User: The target is alkyl hydroperoxide reductase subunit F from Gammaproteobacteria.

Target sequence: MLDANLKTQLTAYLERVTRPIQINASIDESAGSREMLDLLEDLVLLSDKISLDIHRDDNQRKPSFALTTPGQDISLRFAGLPMGHEFTSLVLALLQVVATRPRPPPS

Starting antibody Fv, with heavy (HC) and light (LC) chains each numbered sequentially: VH: QVQLQQSGAELVKPGASVKLSCTPSGFSIRTVNIQWVKQRPEQGLEWIGRISPRNGDTKYDPKFQGKATITADTSSNTAYLQLSSLTSEDTAVYYCASYLVYGGGITIFYYWGQGTTVTVSS VL: DIEMTQSPSSLGVSVGEKVTMSCKSSQNDLDDDDLKYFLAWYQQKPGQSPKLLIYWASNRLSGVPDRFTGTGSGTDFTLTISSVKAEDLAVYYCQQSYAFPYTFGAGTKLELK

This is the structural model for those sequences.
């Protein structure tokens, strides 16, 4: 689902992550939910520090997902597949973890 | 209840190779990373490496480079550990374990297999 | 590689005693929270597979009794059992999953006197 250029950009940013990032996805049986999950599954493959938790019976919009991280007040929710302008917001949310506690990535 | 089913015990000769298997029960290996852990008799746990079965990416402890090969086959829902050029130092119990990539609870969660005993005997 | 050093290697205790065991990282240039969120404790009883007790240094896995408490940050981590029960006889391992290769401590064996 991610194109190669976007994967490369995200991989570079995610090398700087030093905290777990949990993606909390809220889904139903729609095609939109399946597309969003496919993106989120690709995203978690870019770093072992990212995890995905899936909720079907919660009180959230469907499809949607949120990013959370321990010890930081970073809780942003996206309504479905983040394309165009919303993809930029996803990148910025991931960068908040790096910007508040910058460290060289392990090599 | 065992969530990762491992293959049976192996008695092998020095110099041989062995291939161990690890199959999730009730979930797809695409939803986890599979790691392998060695435990020699009366000794501690050693991390061998892990695979991300969805894309085949592997990481190894340098101590096991050349000794261990970790693979996965998503069509058979099975991960494998191959050990080559066996010596008495390879006599151990080998565990597979998973941690959730997605589809589980909110914790950093894992399942462990029951372990496979490999005995290298002349 | 990040080495995790556990002490003591073994510990004799009586039922009801409080016990404390240590896990220390060889990597000393980490922020206080770097290793903390990738530090786990496992329990292994004789003849059994390891079981996760504590993740993120201090979070108990669901179903783990309150008597187990993980603490620590930076390079120094501690597992405490507030009142040991006979069923707690096991070897306890810490593990870091911050950086590859992931590594276990050598373990602390808990025995009854």

Expert: Every structure and effect here is predicted; none comes from a binding measurement.

User: What does HC G103S do in CDR-H3?

Expert: Predicted binding is weaker. Gly103 only grazes target Leu52 and Ile54, and the serine variant cannot be placed reliably, so the cause is uncertain.

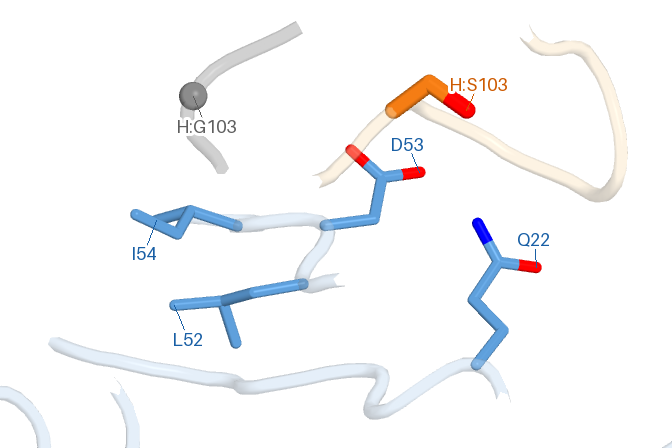
HC G103S overlaid on the earlier pose near target Leu52 and Ile54, with the old side chain gray, the new one orange and target residues blue. The close-ups each come from a single predicted structure, whose polar contacts are dashed; a bond that most other predictions lack is treated as absent in the text.

User: And HC Y102F, next door?

Expert: This variant is a poorer predicted binder. Tyr102 rests against target Leu52 and Ile54. Phenylalanine keeps the ring, so the hydroxyl may matter, but the variant's pose is too uncertain to show how.

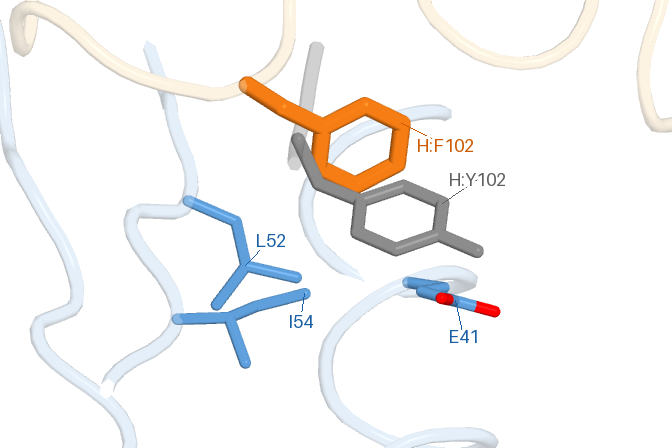
HC Y102F with target Glu41, Leu52 and Ile54.

User: What about HC Y99K, in the same loop?

Expert: It is predicted to stabilize the complex and becomes the running best. Tyr99 hydrogen-bonds to target Asp48, while lysine only brushes it. A positive charge near that carboxylate plausibly helps, although no salt bridge appears.

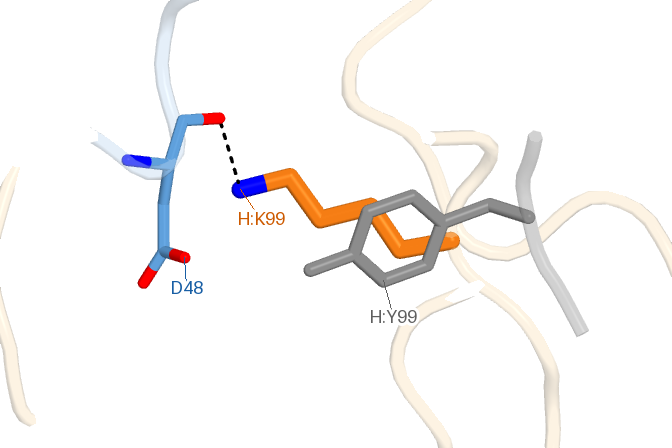
HC Y99K with target Asp48.

User: How does HC V101Y fare?

Expert: Predicted binding is about the same, so valine stays. Val101 packs against target Val44 and forms a backbone hydrogen bond with the strand residue Leu52. Tyrosine only skims Leu52, and the pose shifts. LC Asp33 gains a salt bridge to target Arg101 as LC Asp34 loses one to target Arg103, perhaps an even trade.

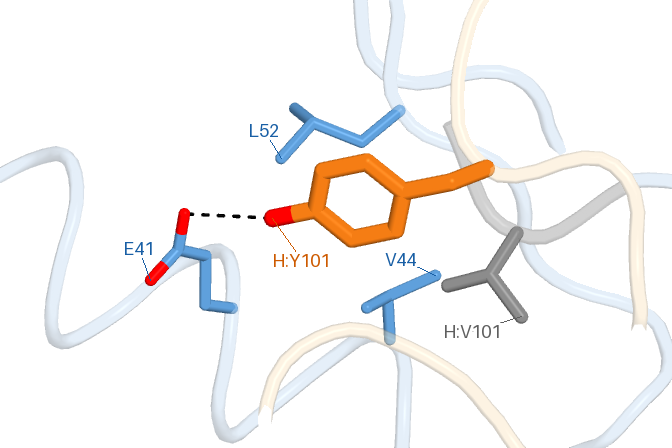
HC V101Y with target Glu41, Val44 and Leu52.

User: What happens with HC G105Q, also in CDR-H3?

Expert: Predicted binding is much stronger, making this the running best. Gly105 has no lasting contact, and glutamine merely grazes target Gln22 and Ser51, but the pose shifts. HC Arg54 gains salt bridges to Asp38 and Asp42 on a target helix, and HC Lys99 hydrogen-bonds to the target's Ile50 backbone. Despite some lost packing, this repositioning probably explains more than the glutamine's own contacts.

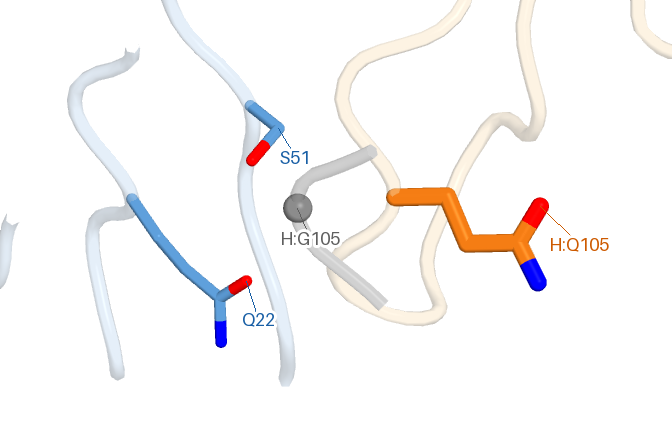
HC G105Q with target Gln22 and Ser51.

User: How does HC G103S behave in this background?

Expert: It is strongly disfavored by the calculation. Glycine lies lightly against target Leu52 and Asp53. Serine adds a hydrogen bond to the target's Ile54 backbone, but HC Tyr102 loses its packing on Ile54, and HC Ile108 its packing on target Asp48. The loop may accommodate a side chain poorly in this setting.

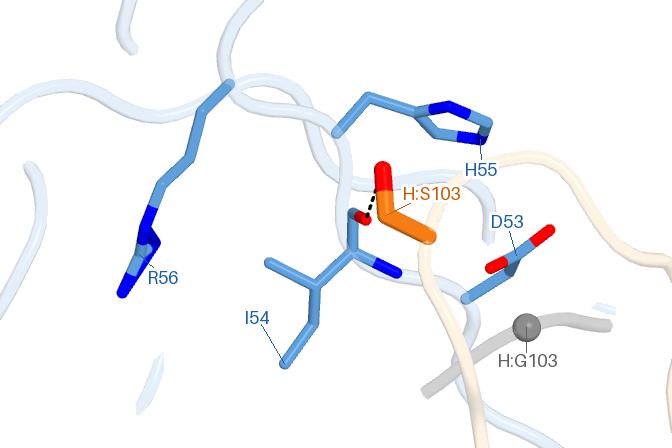
HC G103S, with the old binder overlaid on the new pose, near target Asp53 and Ile54.

User: What about HC Q105G together with HC I108G?

Expert: The variant is expected to be a stronger binder and becomes the running best. Restored Gly105 replaces glutamine's glancing contacts with a backbone hydrogen bond to target Gln22. Position 108 gives up its packing on target Asp48, while HC Lys99 now packs there and HC Arg54 settles against target Glu41 and Asp42. Less bulk may let CDR-H3 seat better, but neither edit can be credited alone.

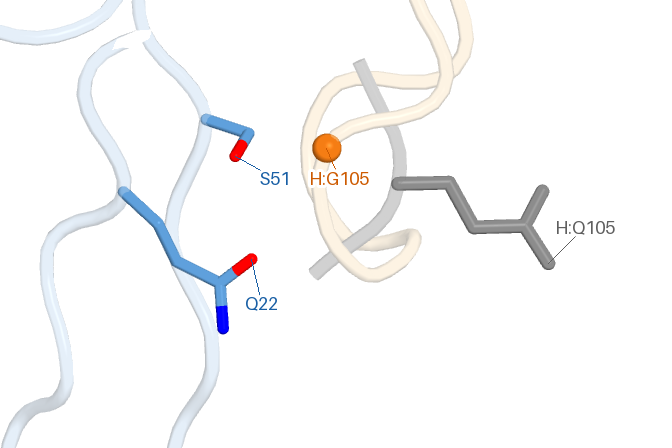
HC Q105G with target Gln22 and Ser51.

User: What does LC F100L do in CDR-L3?

Expert: The calculation shows no clear preference, so phenylalanine stays. Its ring hardly reaches target Asp48, and leucine has no lasting contact, so there seems little to lose here.

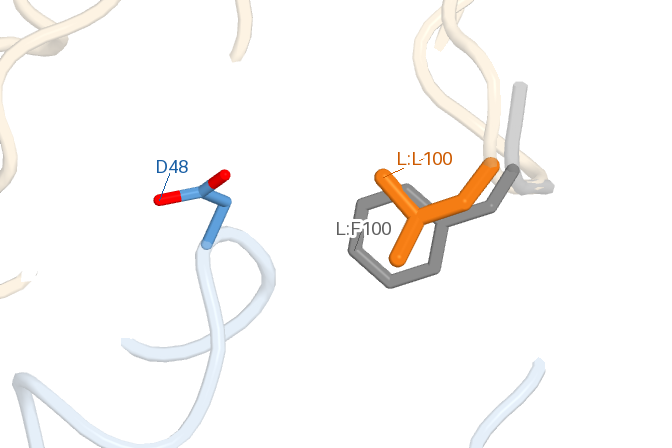
LC F100L with target Asp48.

User: And LC Y98R, in that loop?

Expert: Predicted binding is essentially unchanged, and the edit is not kept. Both residues pack against target Thr18 and hydrogen-bond to target Lys49 through their own backbone. Arginine brings a like charge close to Lys49, with no evident net cost.

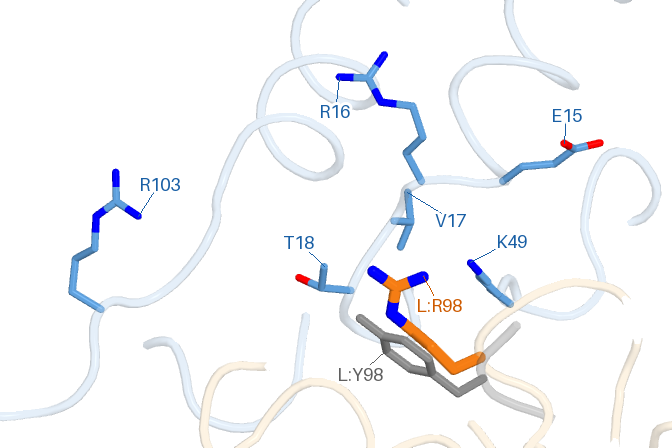
LC Y98R with target Thr18 and Lys49.

User: What about LC D29L in CDR-L1?

Expert: It is a comparable predicted binder, so aspartate stays. Neither residue holds a contact with the target. Neighboring LC Leu30 gains packing on target Pro104, while HC Val101 loses it on target Leu45.

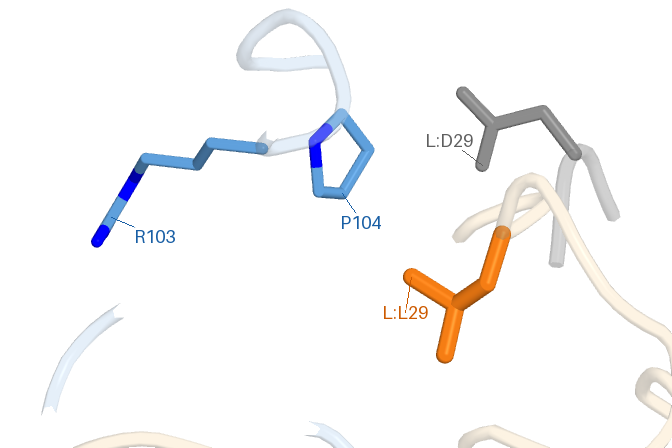
LC D29L with target Arg103 and Pro104.

User: How does HC R54F in CDR-H2 fare alongside HC G105Y?

Expert: The pair is predicted to destabilize the complex and is dropped. Phenylalanine packs against target Lys7, Asp42 and Leu45 but forfeits arginine's salt bridges to Asp38 and Asp42. Tyr105 keeps the backbone bond to target Gln22 and adds packing and hydrogen bonds around target Pro20 and Thr68, while HC Gln35 loses its bond to target Asp48. A nonpolar ring may suit the acidic helix poorly, but either edit could be responsible.

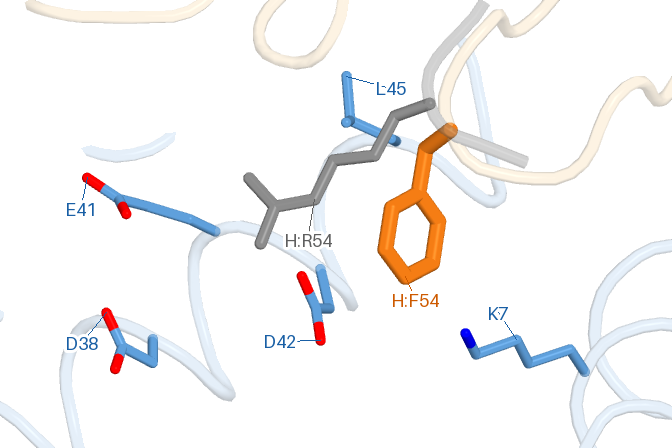
HC R54F with target Lys7, Asp38, Asp42 and Leu45.

User: What does LC D31Q do in CDR-L1?

Expert: Predicted binding holds about level, and aspartate stays. Its salt bridges to target Arg19 and Arg101 give way to a faint contact with Arg19. Such bridges may add little when water competes for the charges.

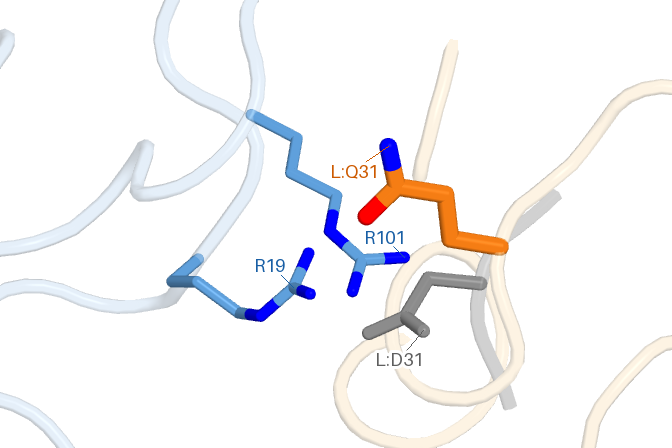
LC D31Q with target Arg19 and Arg101.

User: And HC K99R combined with HC G103S?

Expert: The variant is expected to bind about as well as the running best, which stands. Arginine keeps lysine's packing on target Asp48 and its bond to the Ile50 backbone, adding one to the Asp48 backbone. Serine, like glycine, only brushes target Leu52 and Asp53. Arginine might offset a cost of serine, or the changed loop might now tolerate it.

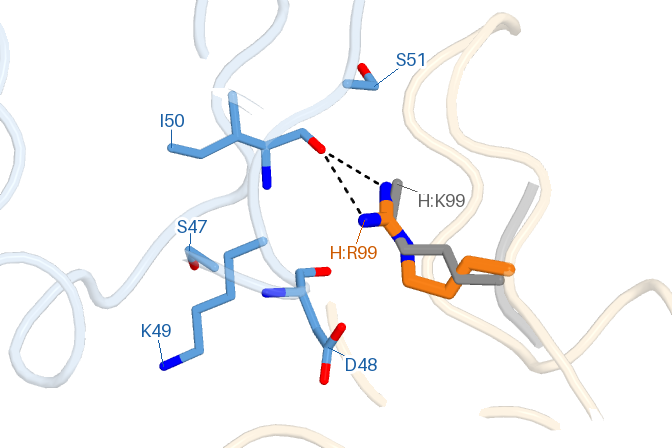
HC K99R with target Asp48 and Ile50.

User: What about LC F38L in CDR-L1?

Expert: It is neither favored nor disfavored by the calculation, so phenylalanine stays. The ring covers target Thr18, Arg19, Pro20 and Lys49. Leucine keeps only Pro20 and Lys49, suggesting that a smaller hydrophobic side chain suffices.

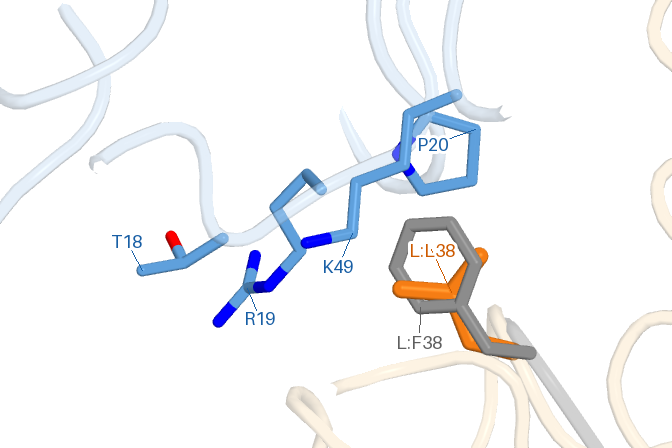
LC F38L with target Thr18, Arg19, Pro20 and Lys49.

User: And LC D34Q, in the same loop?

Expert: Predicted binding hardly moves, and the edit is not kept. Glutamine trades the salt bridge with target Arg19 for packing on Thr18. LC Asp33 takes over the bridge, so these aspartates appear to cover for one another.

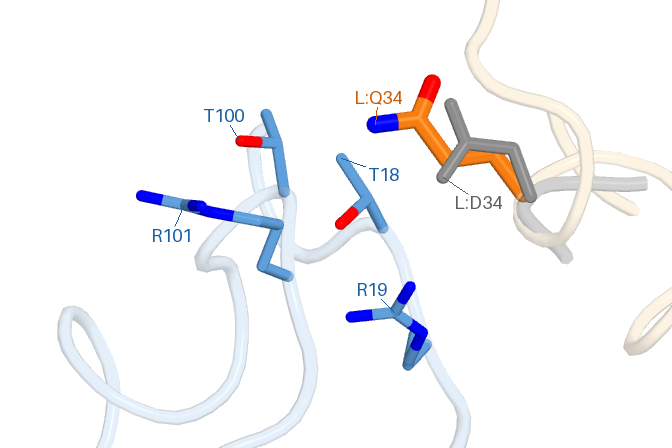
LC D34Q with target Thr18 and Arg19.

User: What happens with HC N55H in CDR-H2 plus LC Y98I?

Expert: This variant is a better predicted binder and becomes the running best. Asn55 only grazes target Leu45 and Leu46, whereas histidine's larger ring packs against both, plus Lys7 and Asp42, and hydrogen-bonds to the Asp42 backbone. LC Ile98 keeps tyrosine's contacts with target Thr18 and Lys49. Nearby, LC Asp34 gains a hydrogen bond to Thr18, and LC Phe100 packs against target Glu15. Histidine's fit is a plausible cause, but no variant separates the edits.

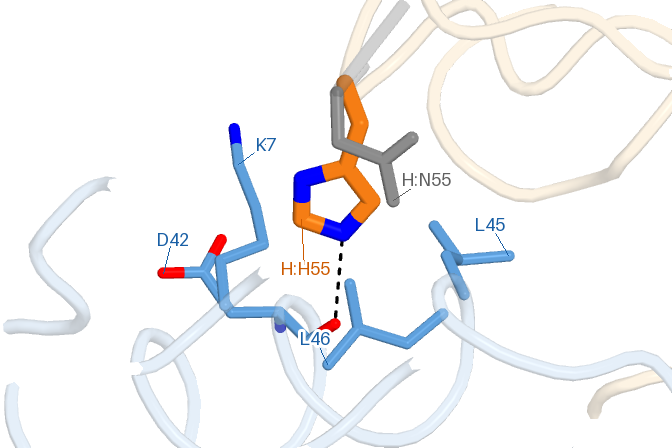
HC N55H with target Lys7, Asp42, Leu45 and Leu46.

User: And HC R54H, beside it?

Expert: Predicted binding is similar, so arginine stays. Its salt bridges to target Asp38, Glu41 and Asp42 disappear, but histidine hydrogen-bonds to Asp42 and still packs against Asp42 and Leu45. A polar ring seems enough in this background.

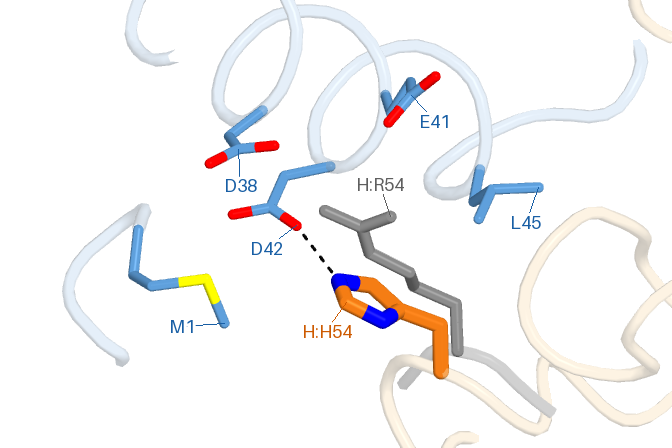
HC R54H with target Asp38, Glu41, Asp42 and Leu45.

User: Which design is best overall?

Expert: It carries HC Y99K, HC I108G, HC N55H and LC Y98I, with HC Gly105 restored. It is expected to be a much stronger binder than the start, and its modelled interface is confident.

Final sequence: VH: QVQLQQSGAELVKPGASVKLSCTPSGFSIRTVNIQWVKQRPEQGLEWIGRISPRHGDTKYDPKFQGKATITADTSSNTAYLQLSSLTSEDTAVYYCASKLVYGGGITGFYYWGQGTTVTVSS VL: DIEMTQSPSSLGVSVGEKVTMSCKSSQNDLDDDDLKYFLAWYQQKPGQSPKLLIYWASNRLSGVPDRFTGTGSGTDFTLTISSVKAEDLAVYYCQQSIAFPYTFGAGTKLELK

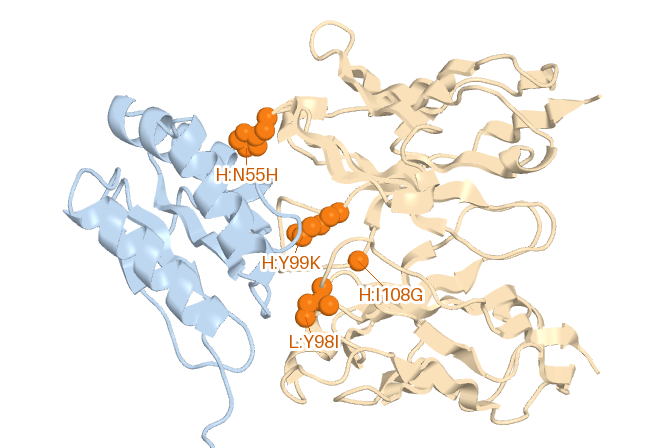
The final complex, with the target pale blue, the binder pale orange and side chains that differ from the start as orange spheres.

User: What does this target want from a binder?

Expert: The predictions favor positive and hydrogen-bonding groups around target Asp48, supplied by HC Lys99, Arg50, Asn33 and Gln35 and by LC Tyr102. Along the target helix from Asp38 to Leu46, they favor polar side chains that also pack: arginine or histidine at HC 54 and, from a paired edit, histidine at HC 55.

In CDR-H3, Val101 pairs its backbone with target Leu52, and Tyr102 covers Leu52 and Ile54 while hydrogen-bonding to Glu41. The best design has glycines at HC 103, 105 and 108, although Gln105 is favored in an earlier background. LC Tyr37, Phe38 and Trp56 provide hydrophobic cover around target Pro20, with leucine tolerated at LC 38, while individual CDR-L1 aspartates appear dispensable.

The predictions argue against removing the HC Tyr102 hydroxyl, adding serine alone at HC 103, or combining HC Phe54 with Tyr105. Extra contacts do not by themselves mean stronger predicted binding.